The target is the archaeal prefoldin subunit beta.

Target sequence: MATMDKRQQFSGMVQEHQAITQQIAALQGQLSELEATVDYVKSQPEDRAIYRNAGAVLVEVDDRASLQNDLKSTIERVSLALERYVTRENEIKSAYETLAKELEGSK

Starting nanobody sequence: EVQLVESGGGLVQAGGSLRLSCAASGSISSLNLMGWYRQAPGKQRVVVASISTSGFSSYSNSVKGRFTISRDNAKNTVYLQMNSLKPEDTAVYYCWLELGPFDDYWGQGTQVTVSS

A model of the two together, with the target as the first chain:
């Protein structure tokens, strides 16, 4: 038995592509926010207190260099995830486009 | 909590076959990616094959035509049929599940040894 109908498989791949695209948009937004945060911190005079949220309170950042390093590490993690998801998006799109041509050719 | 249970590794002669399986349990989203990585001694862990919930599969070039990945979504179980095995396929094979960009899980690994 064919274990999966090509039309059913095509529809599932399109849905997965849409979900991947939404994840890419979320990752892009996270990256943009992190990059802006790095810039905001860089723009502050060295003697200006900087605060971060800690639940219901703001806590003064003790060490800007450590904060900047943590932000850069997070940016790297998000950038690598984004690259991986863009690759997946391209691969599944190519796959379902190929399947769509097969379905047209079976008219 | 997600758990991955692997089986099917072992020792086999070159040209032989093995079938690996891995069952995932716990809180698993309906859209996910499952697959296999392998790590040969002294080398980095590399992808072997993956398969999505919709059945889209991808293979490394070194295993195309010899290995087949499949899954049973009702059981959250992935399979790797390994045919025409070569000594170069000797490695620890790890089951892998990805639920999101920062949410992945690994099995403990199963040894596959292919003798010449």
């Amino acid at each position: 038995m064919a274990t999966m109908d090509k039309r059913q498989q095509f529809s599932g791949m399109v849905q997965e592509h849409q979900a991947i695209t939404q994840q890419i948009a979320a990752l892009q937004g996270q990256l943009s926010e992190l990059e802006a945060t790095v810039d905001y911190v860089k723009s502050q005079p060295e003697d200006r207190a900087i605060y971060r949220n800690a639940g219901a309170v703001l806590v003064e950042v003790d060490d800007r260099a450590s904060l900047q390093n943590d932000l850069k590490s997070t940016i790297e993690r998000v950038s690598l995830a984004l690259e991986r998801y863009v690759t997946r998006e391209n691969e599944i799109k190519s796959a379902y486009e190929t399947l769509a041509k097969e379905l047209e050719g079976s008219k | 909590e997600v758990q991955l249970v692997e089986s099917g590794g072992g020792l086999v002669q070159a040209g032989g076959s093995l079938r690996l399986s891995c069952a995932a349990s716990g809180s698993i989203s309906s859209l996910n990616l499952m697959g296999w990585y392998r790590q040969a001694p002294g080398k980095q862990r590399v992808v072997v094959a993956s398969i999505s919930t919709s059945g889209f599969s991808s293979y490394s070039n070194s295993v195309k035509g010899r290995f087949t990945i499949s899954r049973d979504n009702a059981k959250n179980t992935v399979y790797l049929q390994m045919n025409s095995l070569k000594p170069e396929d000797t490695a620890v094979y790890y089951c892998w599940l990805e639920l999101g960009p920062f949410d992945d899980y690994w099995g403990q690994g199963t040894q596959v040894t292919v003798s010449s």

All structures and binding outcomes here are computed predictions, with no affinity measurements behind them.

## Candidate 1: P101E

The starting design served as the first reference. In its CDR3, Pro101 rested against target Leu27 and Tyr85, while its backbone hydrogen-bonded to target Arg84. P101E was predicted to be severely damaging and was dropped. No reliable binding pose emerged. A flexible, charged glutamate was probably a poor substitute for a compact nonpolar ring that both fitted this patch and restrained the loop.

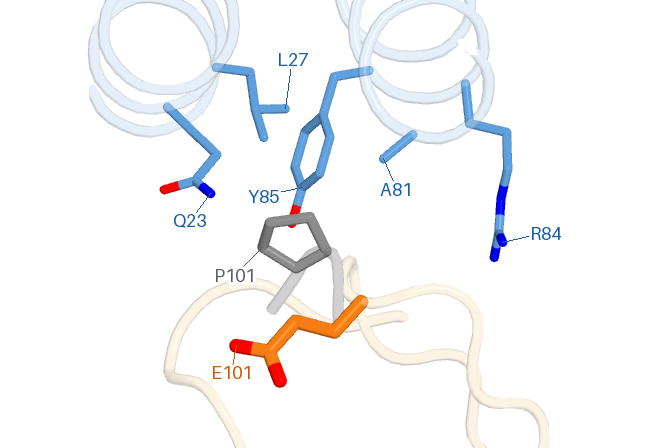
P101E, with the old side chain in gray, the new one in orange, and target Gln23, Leu27, Ala81, Arg84 and Tyr85 in blue. Each close-up shows one of several predicted models, with close polar atoms joined by dashes; a bond that most other predictions lack is treated as absent in the text.

## Candidate 2: S52T/G55S/F56G

These edits all fell in the binder's CDR2. Ser52 hydrogen-bonded to target Glu16, Gly55 had no consistent partner, and Phe56 lay against target Met13, Glu91, Ile92 and Ala95. The candidate underperformed the reference in silico by a wide margin and could not be placed on the target with confidence. Removing the side chain that covered a largely nonpolar patch was a plausible cause, although the edits were not separated.

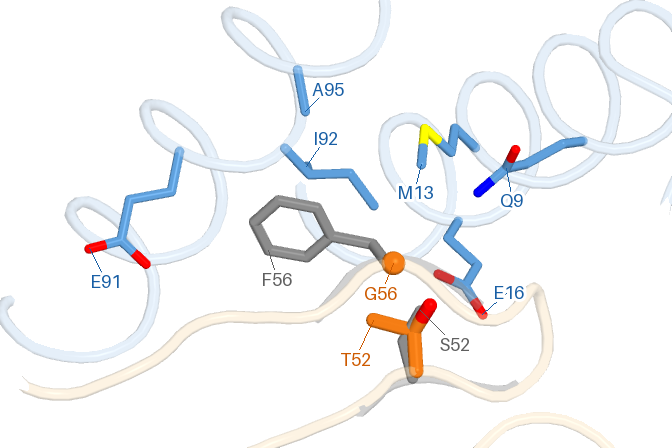
F56G and S52T overlaid on the reference pose, with target Met13, Glu16, Glu91, Ile92 and Ala95.

## Candidate 3: S54R/E98D/P101R

Binder Ser54, in CDR2, sat against target Gly12, Met13 and Glu16, hydrogen-bonding to the glutamate through both backbone and side chain. In CDR3, Glu98 formed salt bridges with target Arg84 and Arg88 and a hydrogen bond with Tyr85, while binder Pro101 touched target Leu27, Arg84 and Tyr85. The triple edit was predicted to bind far more weakly, and no dependable pose was found. The shorter aspartate may have fallen short of its partners, and either new arginine may have been too bulky.

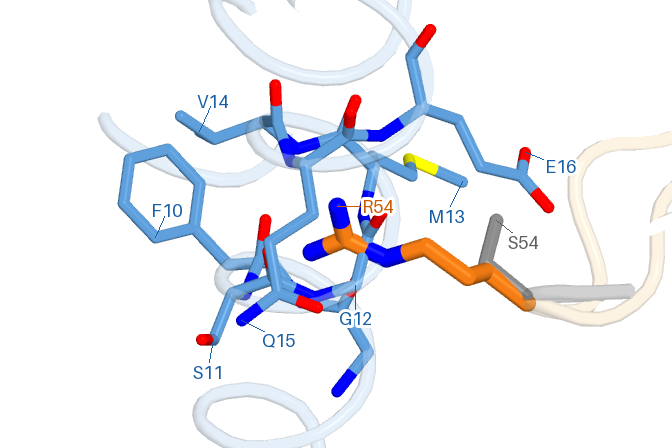
S54R overlaid on the reference pose, beside the target stretch from Gln9 to Glu16.

## Candidate 4: L31E/F56H/F102Y

Each binder loop received a more polar residue. Leu31 in CDR1 had touched target Glu16, Phe56 in CDR2 had covered the patch around target Met13 and Ile92, and Phe102 in CDR3 had nestled among target Leu27, Arg77, Val78 and Ala81. The combination was predicted to be very harmful, leaving the binding mode unresolved. Repulsion from target Glu16 and the cost of burying polar ring atoms were both possible reasons.

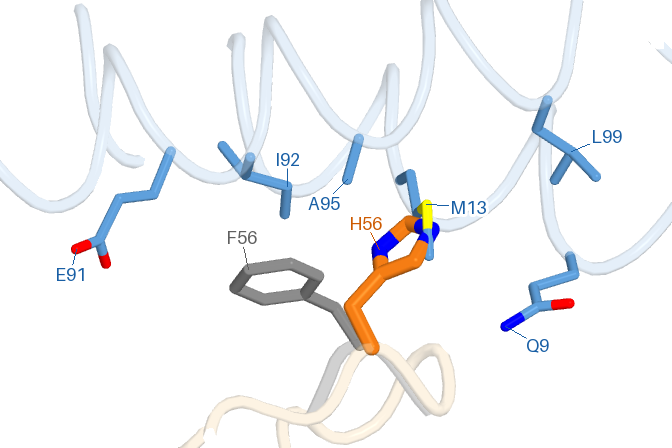
F56H overlaid on the reference pose, with target Gln9, Met13, Glu91, Ile92, Ala95 and Leu99.

## Candidate 5: F56V

Binder Phe56, which contacted target Met13, Glu91, Ile92 and Ala95, was exchanged for the smaller, branched valine. This candidate outperformed the starting design in silico and became the reference. Val56 reached the same target residues, so the contacts alone did not explain the gain. A compact hydrophobic side chain may have fitted between the target helices more comfortably than an aromatic ring.

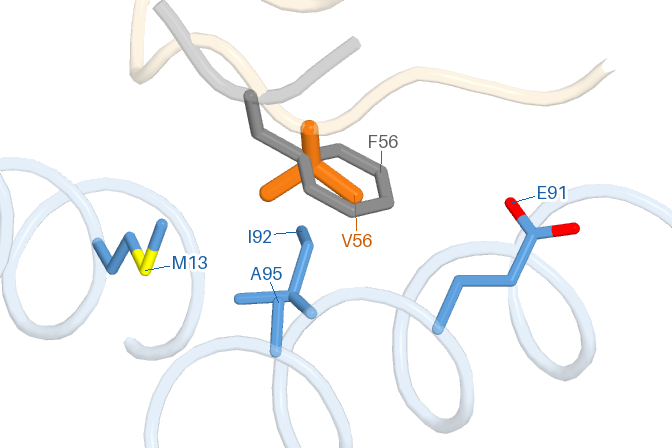
F56V with target Met13, Glu91, Ile92 and Ala95.

## Candidate 6: S54R

Arginine was now introduced alone at binder Ser54, which lay against target Gly12 and Met13 and hydrogen-bonded to Glu16. The candidate was predicted to bind more weakly than the reference and was set aside. Arg54 still touched target Gly12 and Glu16 and found a hydrogen bond to Gln15, but it lost the Met13 contact and the hydrogen bonds to Glu16. No salt bridge replaced them, suggesting that close hydrogen-bond geometry mattered more here than opposite charge.

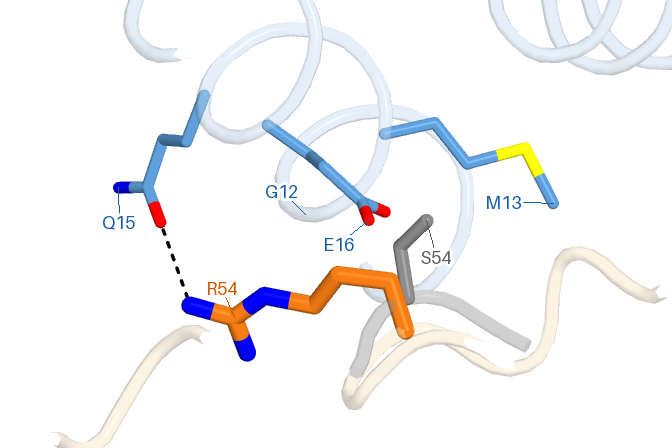
S54R with target Gly12, Met13, Gln15 and Glu16.

## Candidate 7: P101G

This edit removed the ring of binder Pro101, the residue that met target Leu27 and Tyr85 and made a backbone hydrogen bond to Arg84. In silico, the candidate underperformed badly, with no trustworthy pose. Glycine added neither charge nor bulk, so the likely cause was the loss of proline's own nonpolar surface, its backbone restraint, or both.

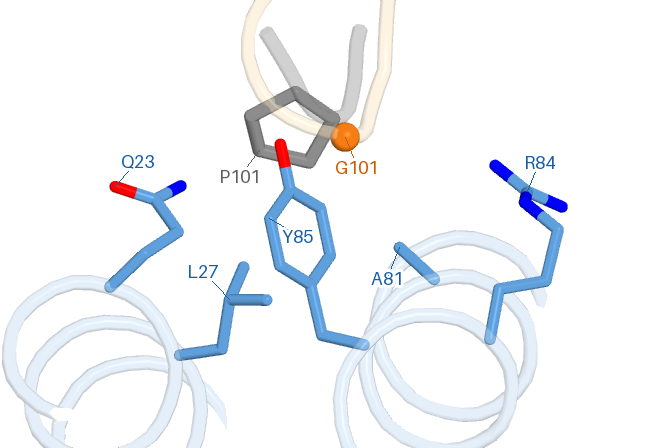
P101G with target Gln23, Leu27, Ala81, Arg84 and Tyr85.

## Candidate 8: S58T

Ser58, in the binder's CDR2, only grazed target Glu91. Threonine, which retains the hydroxyl and adds a methyl group, was predicted to be tolerated with no clear benefit, and the reference stayed unchanged. Thr58 settled against target Glu91, but this extra contact was apparently worth little on its own.

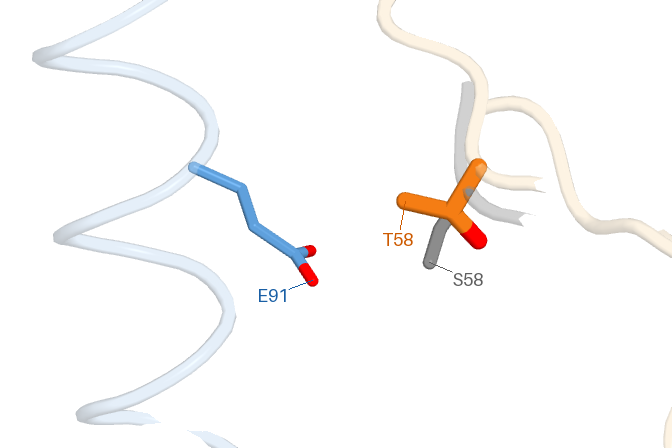
S58T with target Glu91.

## Candidate 9: L31W/L33I/S58G

In the binder's CDR1, Leu31 leaned on target Glu16 and Leu33 on target Arg88, while Ser58 in CDR2 brushed target Glu91. Together the edits were predicted to be harmful, and they were not kept. Trp31 reached target Gln15 as well as Glu16, Ile33 stayed against target Arg88, and Gly58 had no lasting contact. The tryptophan's bulk or the glycine's flexibility might have been responsible, but the contacts did not single out a cause.

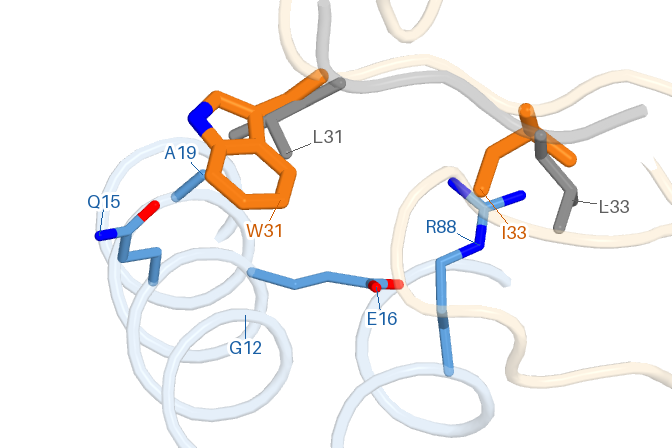
L31W and L33I with target Gly12, Gln15, Glu16, Ala19 and Arg88.

## Candidate 10: G55T

Binder Gly55, which had no regular contact with the target, was changed to threonine. Predicted binding was essentially unchanged, so the reference kept its glycine. Thr55 formed a hydrogen bond to target Gln9. Such a bond at the edge of an interface may gain little, because both partners can otherwise bond to water.

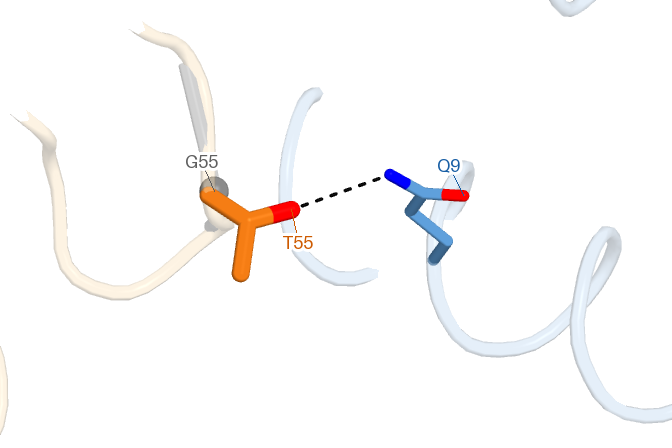
G55T with target Gln9.

## Candidate 11: F102E

Glutamate replaced binder Phe102, whose ring lay among target Leu27, Arg77, Val78 and Ala81. Much weaker binding was predicted, and the complex had no well-defined arrangement. Despite the nearby arginine, this part of the target probably acted as a hydrophobic surface, where a carboxylate would give up the ring's packing and be costly to strip of water.

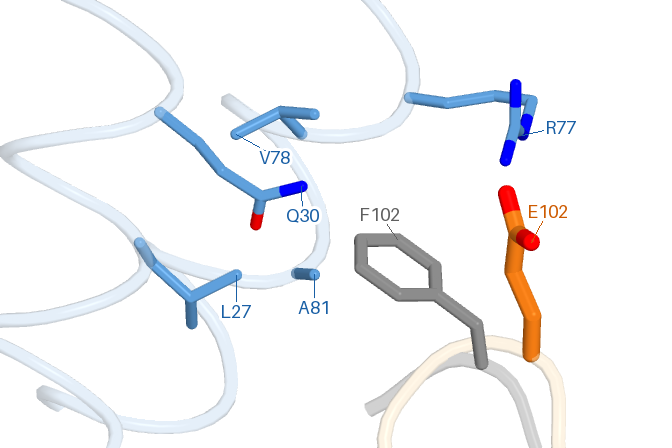
F102E overlaid on the reference pose, with target Leu27, Gln30, Arg77, Val78 and Ala81.

## Candidate 12: N32T/S54D/S58K

Binder Asn32, in CDR1, and Ser58 made only glancing contact with target Glu16 and Glu91, respectively, while binder Ser54 hydrogen-bonded to target Glu16. This set was predicted to be highly damaging and gave no convincing pose. Aspartate at position 54 would have placed a negative charge beside the target glutamate, a likely problem, though the other edits could have contributed.

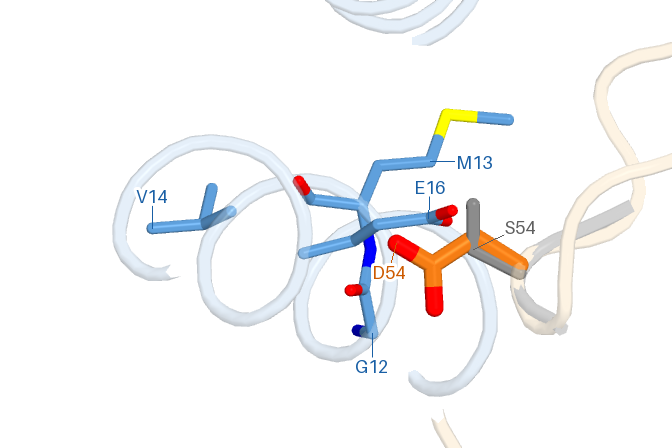
S54D overlaid on the reference pose, with target Gly12, Met13, Val14 and Glu16.

## Candidate 13: P101K

Lysine was substituted for binder Pro101, next to target Leu27, Arg84 and Tyr85. The candidate greatly underperformed the reference in silico, and its position on the target was uncertain. Repulsion from target Arg84 was conceivable, but glutamate and glycine had also fared very poorly, making loss of the proline ring the simpler explanation.

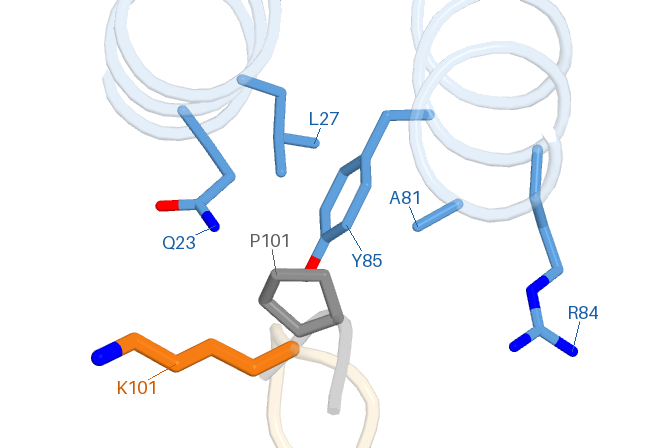
P101K with target Gln23, Leu27, Ala81, Arg84 and Tyr85.

## Candidate 14: G55L/S58R/E98L

In the reference, binder Gly55 had no stable partner, Ser58 skimmed target Glu91, and binder Glu98 formed a salt bridge with target Arg84 while resting on Tyr85. These edits were predicted to be strongly harmful, and no credible pose remained. Leucine could not have preserved the salt bridge, which may have accounted for the decline, but E98L was never examined alone.

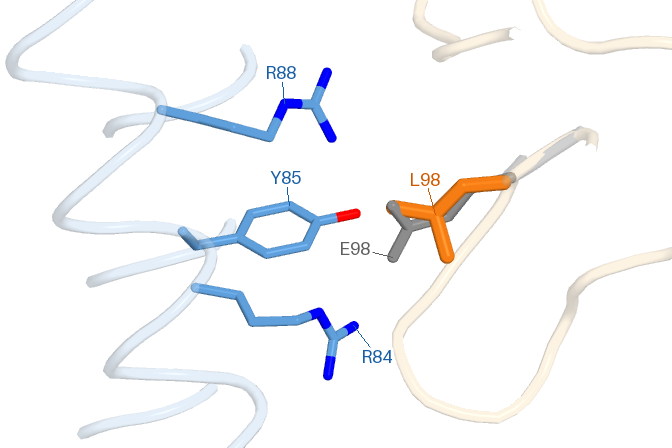
E98L overlaid on the reference pose, with target Arg84, Tyr85 and Arg88.

## Candidate 15: S52T/T53V/S58T

Three small CDR2 residues changed together. Binder Ser52 hydrogen-bonded to target Glu16, while binder Thr53 and Ser58 had only marginal contact in the reference, with target Glu16 and Glu91 respectively. The candidate was predicted to bind more tightly and became the reference, carrying F56V with it.

Thr52 kept the hydrogen bond and also pressed against target Glu16, Arg88 and Ile92. Val53 contacted target Glu16 and hydrogen-bonded to it through the backbone, and Thr58 hydrogen-bonded to target Glu91. Binder Leu31 additionally reached target Ala19. The branched side chains may have seated the loop more snugly. S58T alone had been neutral, so the gain presumably required at least one of the other edits.

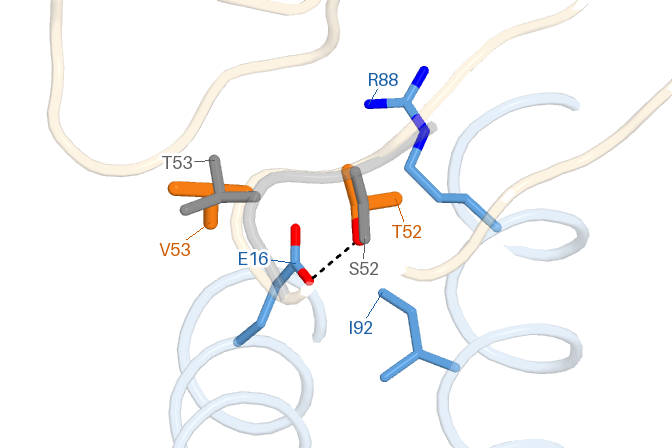
S52T and T53V with target Glu16, Arg88 and Ile92.

## Candidate 16: S57A

Binder Ser57, in CDR2, made no persistent contact with the target. Trimming it to alanine was predicted to be harmless but no improvement, and the edit was not carried forward. Ala57 likewise had no steady partner, suggesting that the hydroxyl had contributed little to the interface.

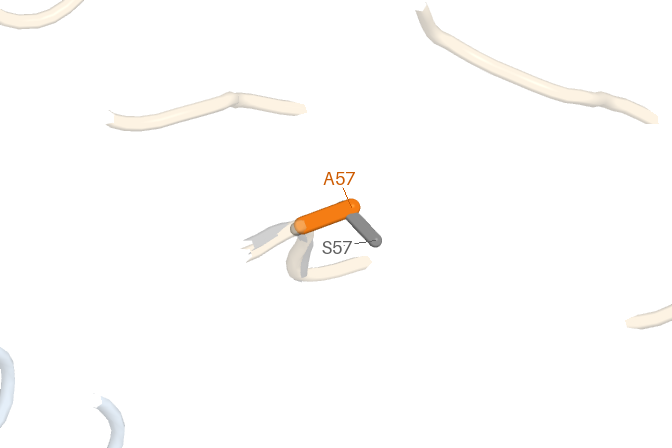
S57A, with no target residue near enough to be drawn.

## Candidate 17: L33I

Binder Leu33, which lay against target Arg88, was replaced by its isomer isoleucine. The candidate performed on a par with the reference in silico, so leucine stayed. Ile33 preserved the Arg88 contact. Elsewhere, binder Ser54 gained a backbone hydrogen bond to target Gln9, and binder Thr58 packed against target Glu91. Meanwhile, binder Leu31 lost target Ala19, and binder Thr52 lost target Arg88 and Ile92. These shifts may have cancelled out. The result also pointed toward L31W or S58G as the problem in candidate 9, although the reference had since changed.

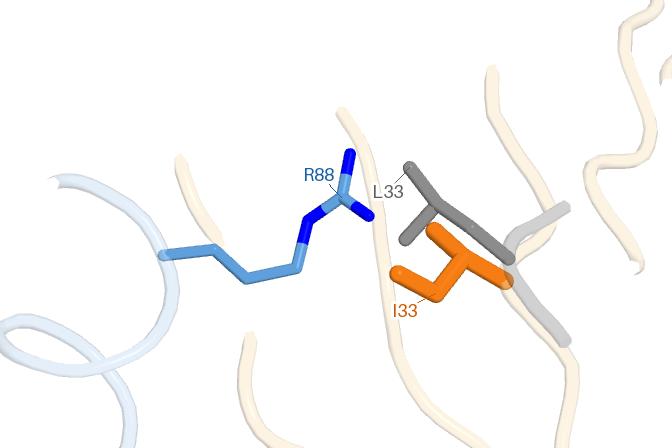
L33I with target Arg88.

## Candidate 18: S54V

Valine took the place of binder Ser54, which touched target Met13 and held Glu16 through backbone and side-chain hydrogen bonds. The edit was predicted to be severely damaging and was discarded. Val54 lay against target Gly12 and Met13 and made a backbone hydrogen bond to Gln9, but no longer engaged Glu16. Binder Val53 also lost its backbone bond to that glutamate, and Thr52 parted from target Arg88 and Ile92, although binder Thr58 gained packing on target Glu91. The serine hydroxyl therefore seemed to help position the surrounding loop.

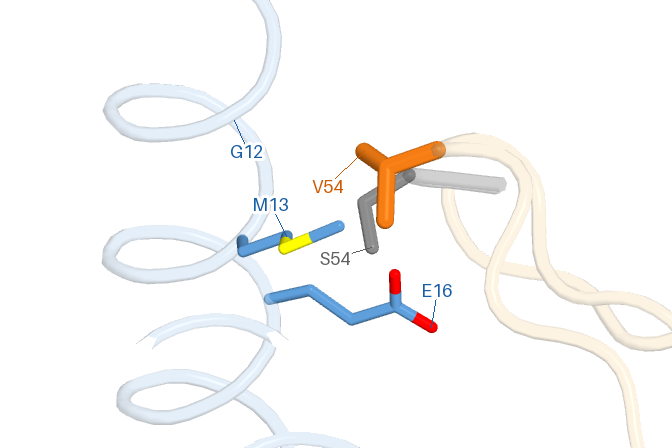
S54V with target Gly12, Met13 and Glu16.

## Candidate 19: P101N

Asparagine, polar but uncharged, replaced binder Pro101 where it met target Leu27, Arg84 and Tyr85. This candidate was predicted to bind far more weakly than the reference and yielded no reliable pose. As with the other replacements here, the missing ring was the most likely reason.

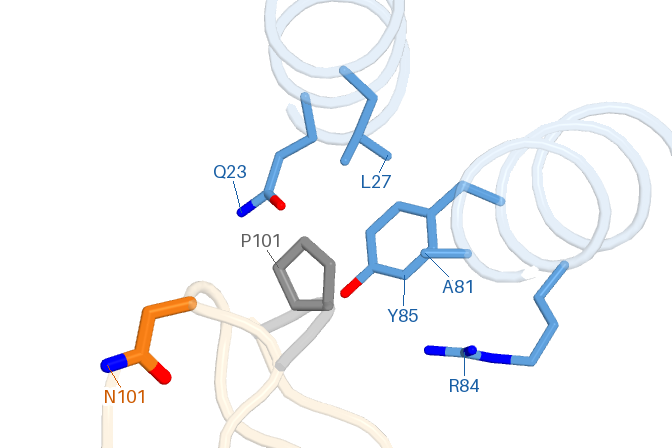
P101N overlaid on the reference pose, with target Gln23, Leu27, Ala81, Arg84 and Tyr85.

## The final design and the target's preferences

The best design overall was candidate 15, which carried S52T/T53V/F56V/S58T relative to the start. It outperformed the starting design in silico by a large margin, and its interface was predicted with moderate confidence.

Final sequence: EVQLVESGGGLVQAGGSLRLSCAASGSISSLNLMGWYRQAPGKQRVVVASITVSGVSTYSNSVKGRFTISRDNAKNTVYLQMNSLKPEDTAVYYCWLELGPFDDYWGQGTQVTVSS

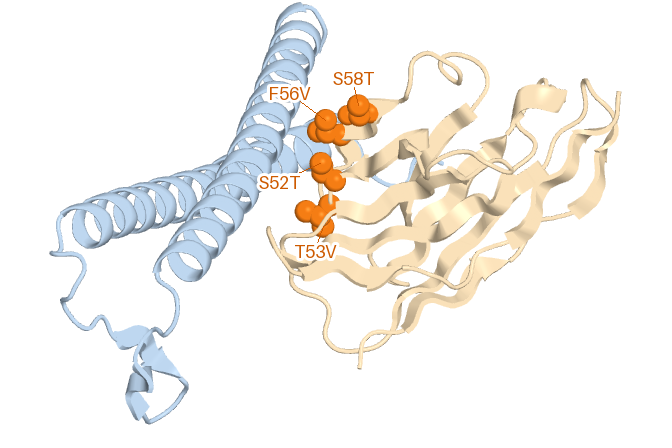
The whole final complex, with the target in pale blue, the binder in pale orange and the side chains that differ from the start as orange spheres.

The predictions favored a binder that held the target's helices mainly through CDR2 and CDR3. All the gains came in CDR2, from compact, branched side chains. Valine at binder position 56 suited the patch around target Met13, Ile92 and Ala95, while binder Thr52, Val53 and Thr58 were favored as a group. Positions 52 to 54 surrounded target Glu16 with hydrogen bonds, and serine at 54 was preferred to both arginine and valine.

In CDR3, the predictions favored the starting residues: proline at 101 against target Leu27 and Tyr85, and a hydrophobic ring at 102 against target Leu27, Val78 and Ala81. Glutamate at binder position 98, facing target Arg84 and Arg88, also appeared worth keeping, though it was changed only alongside other edits. Modest single edits at binder positions 33, 55, 57 and 58 made little predicted difference.

The changes to avoid, according to the predictions, were replacing binder Pro101, putting an acid at position 102 and giving up the hydroxyl of binder Ser54. On the less direct evidence of combined edits, glycine or histidine at position 56 also looked unfavorable.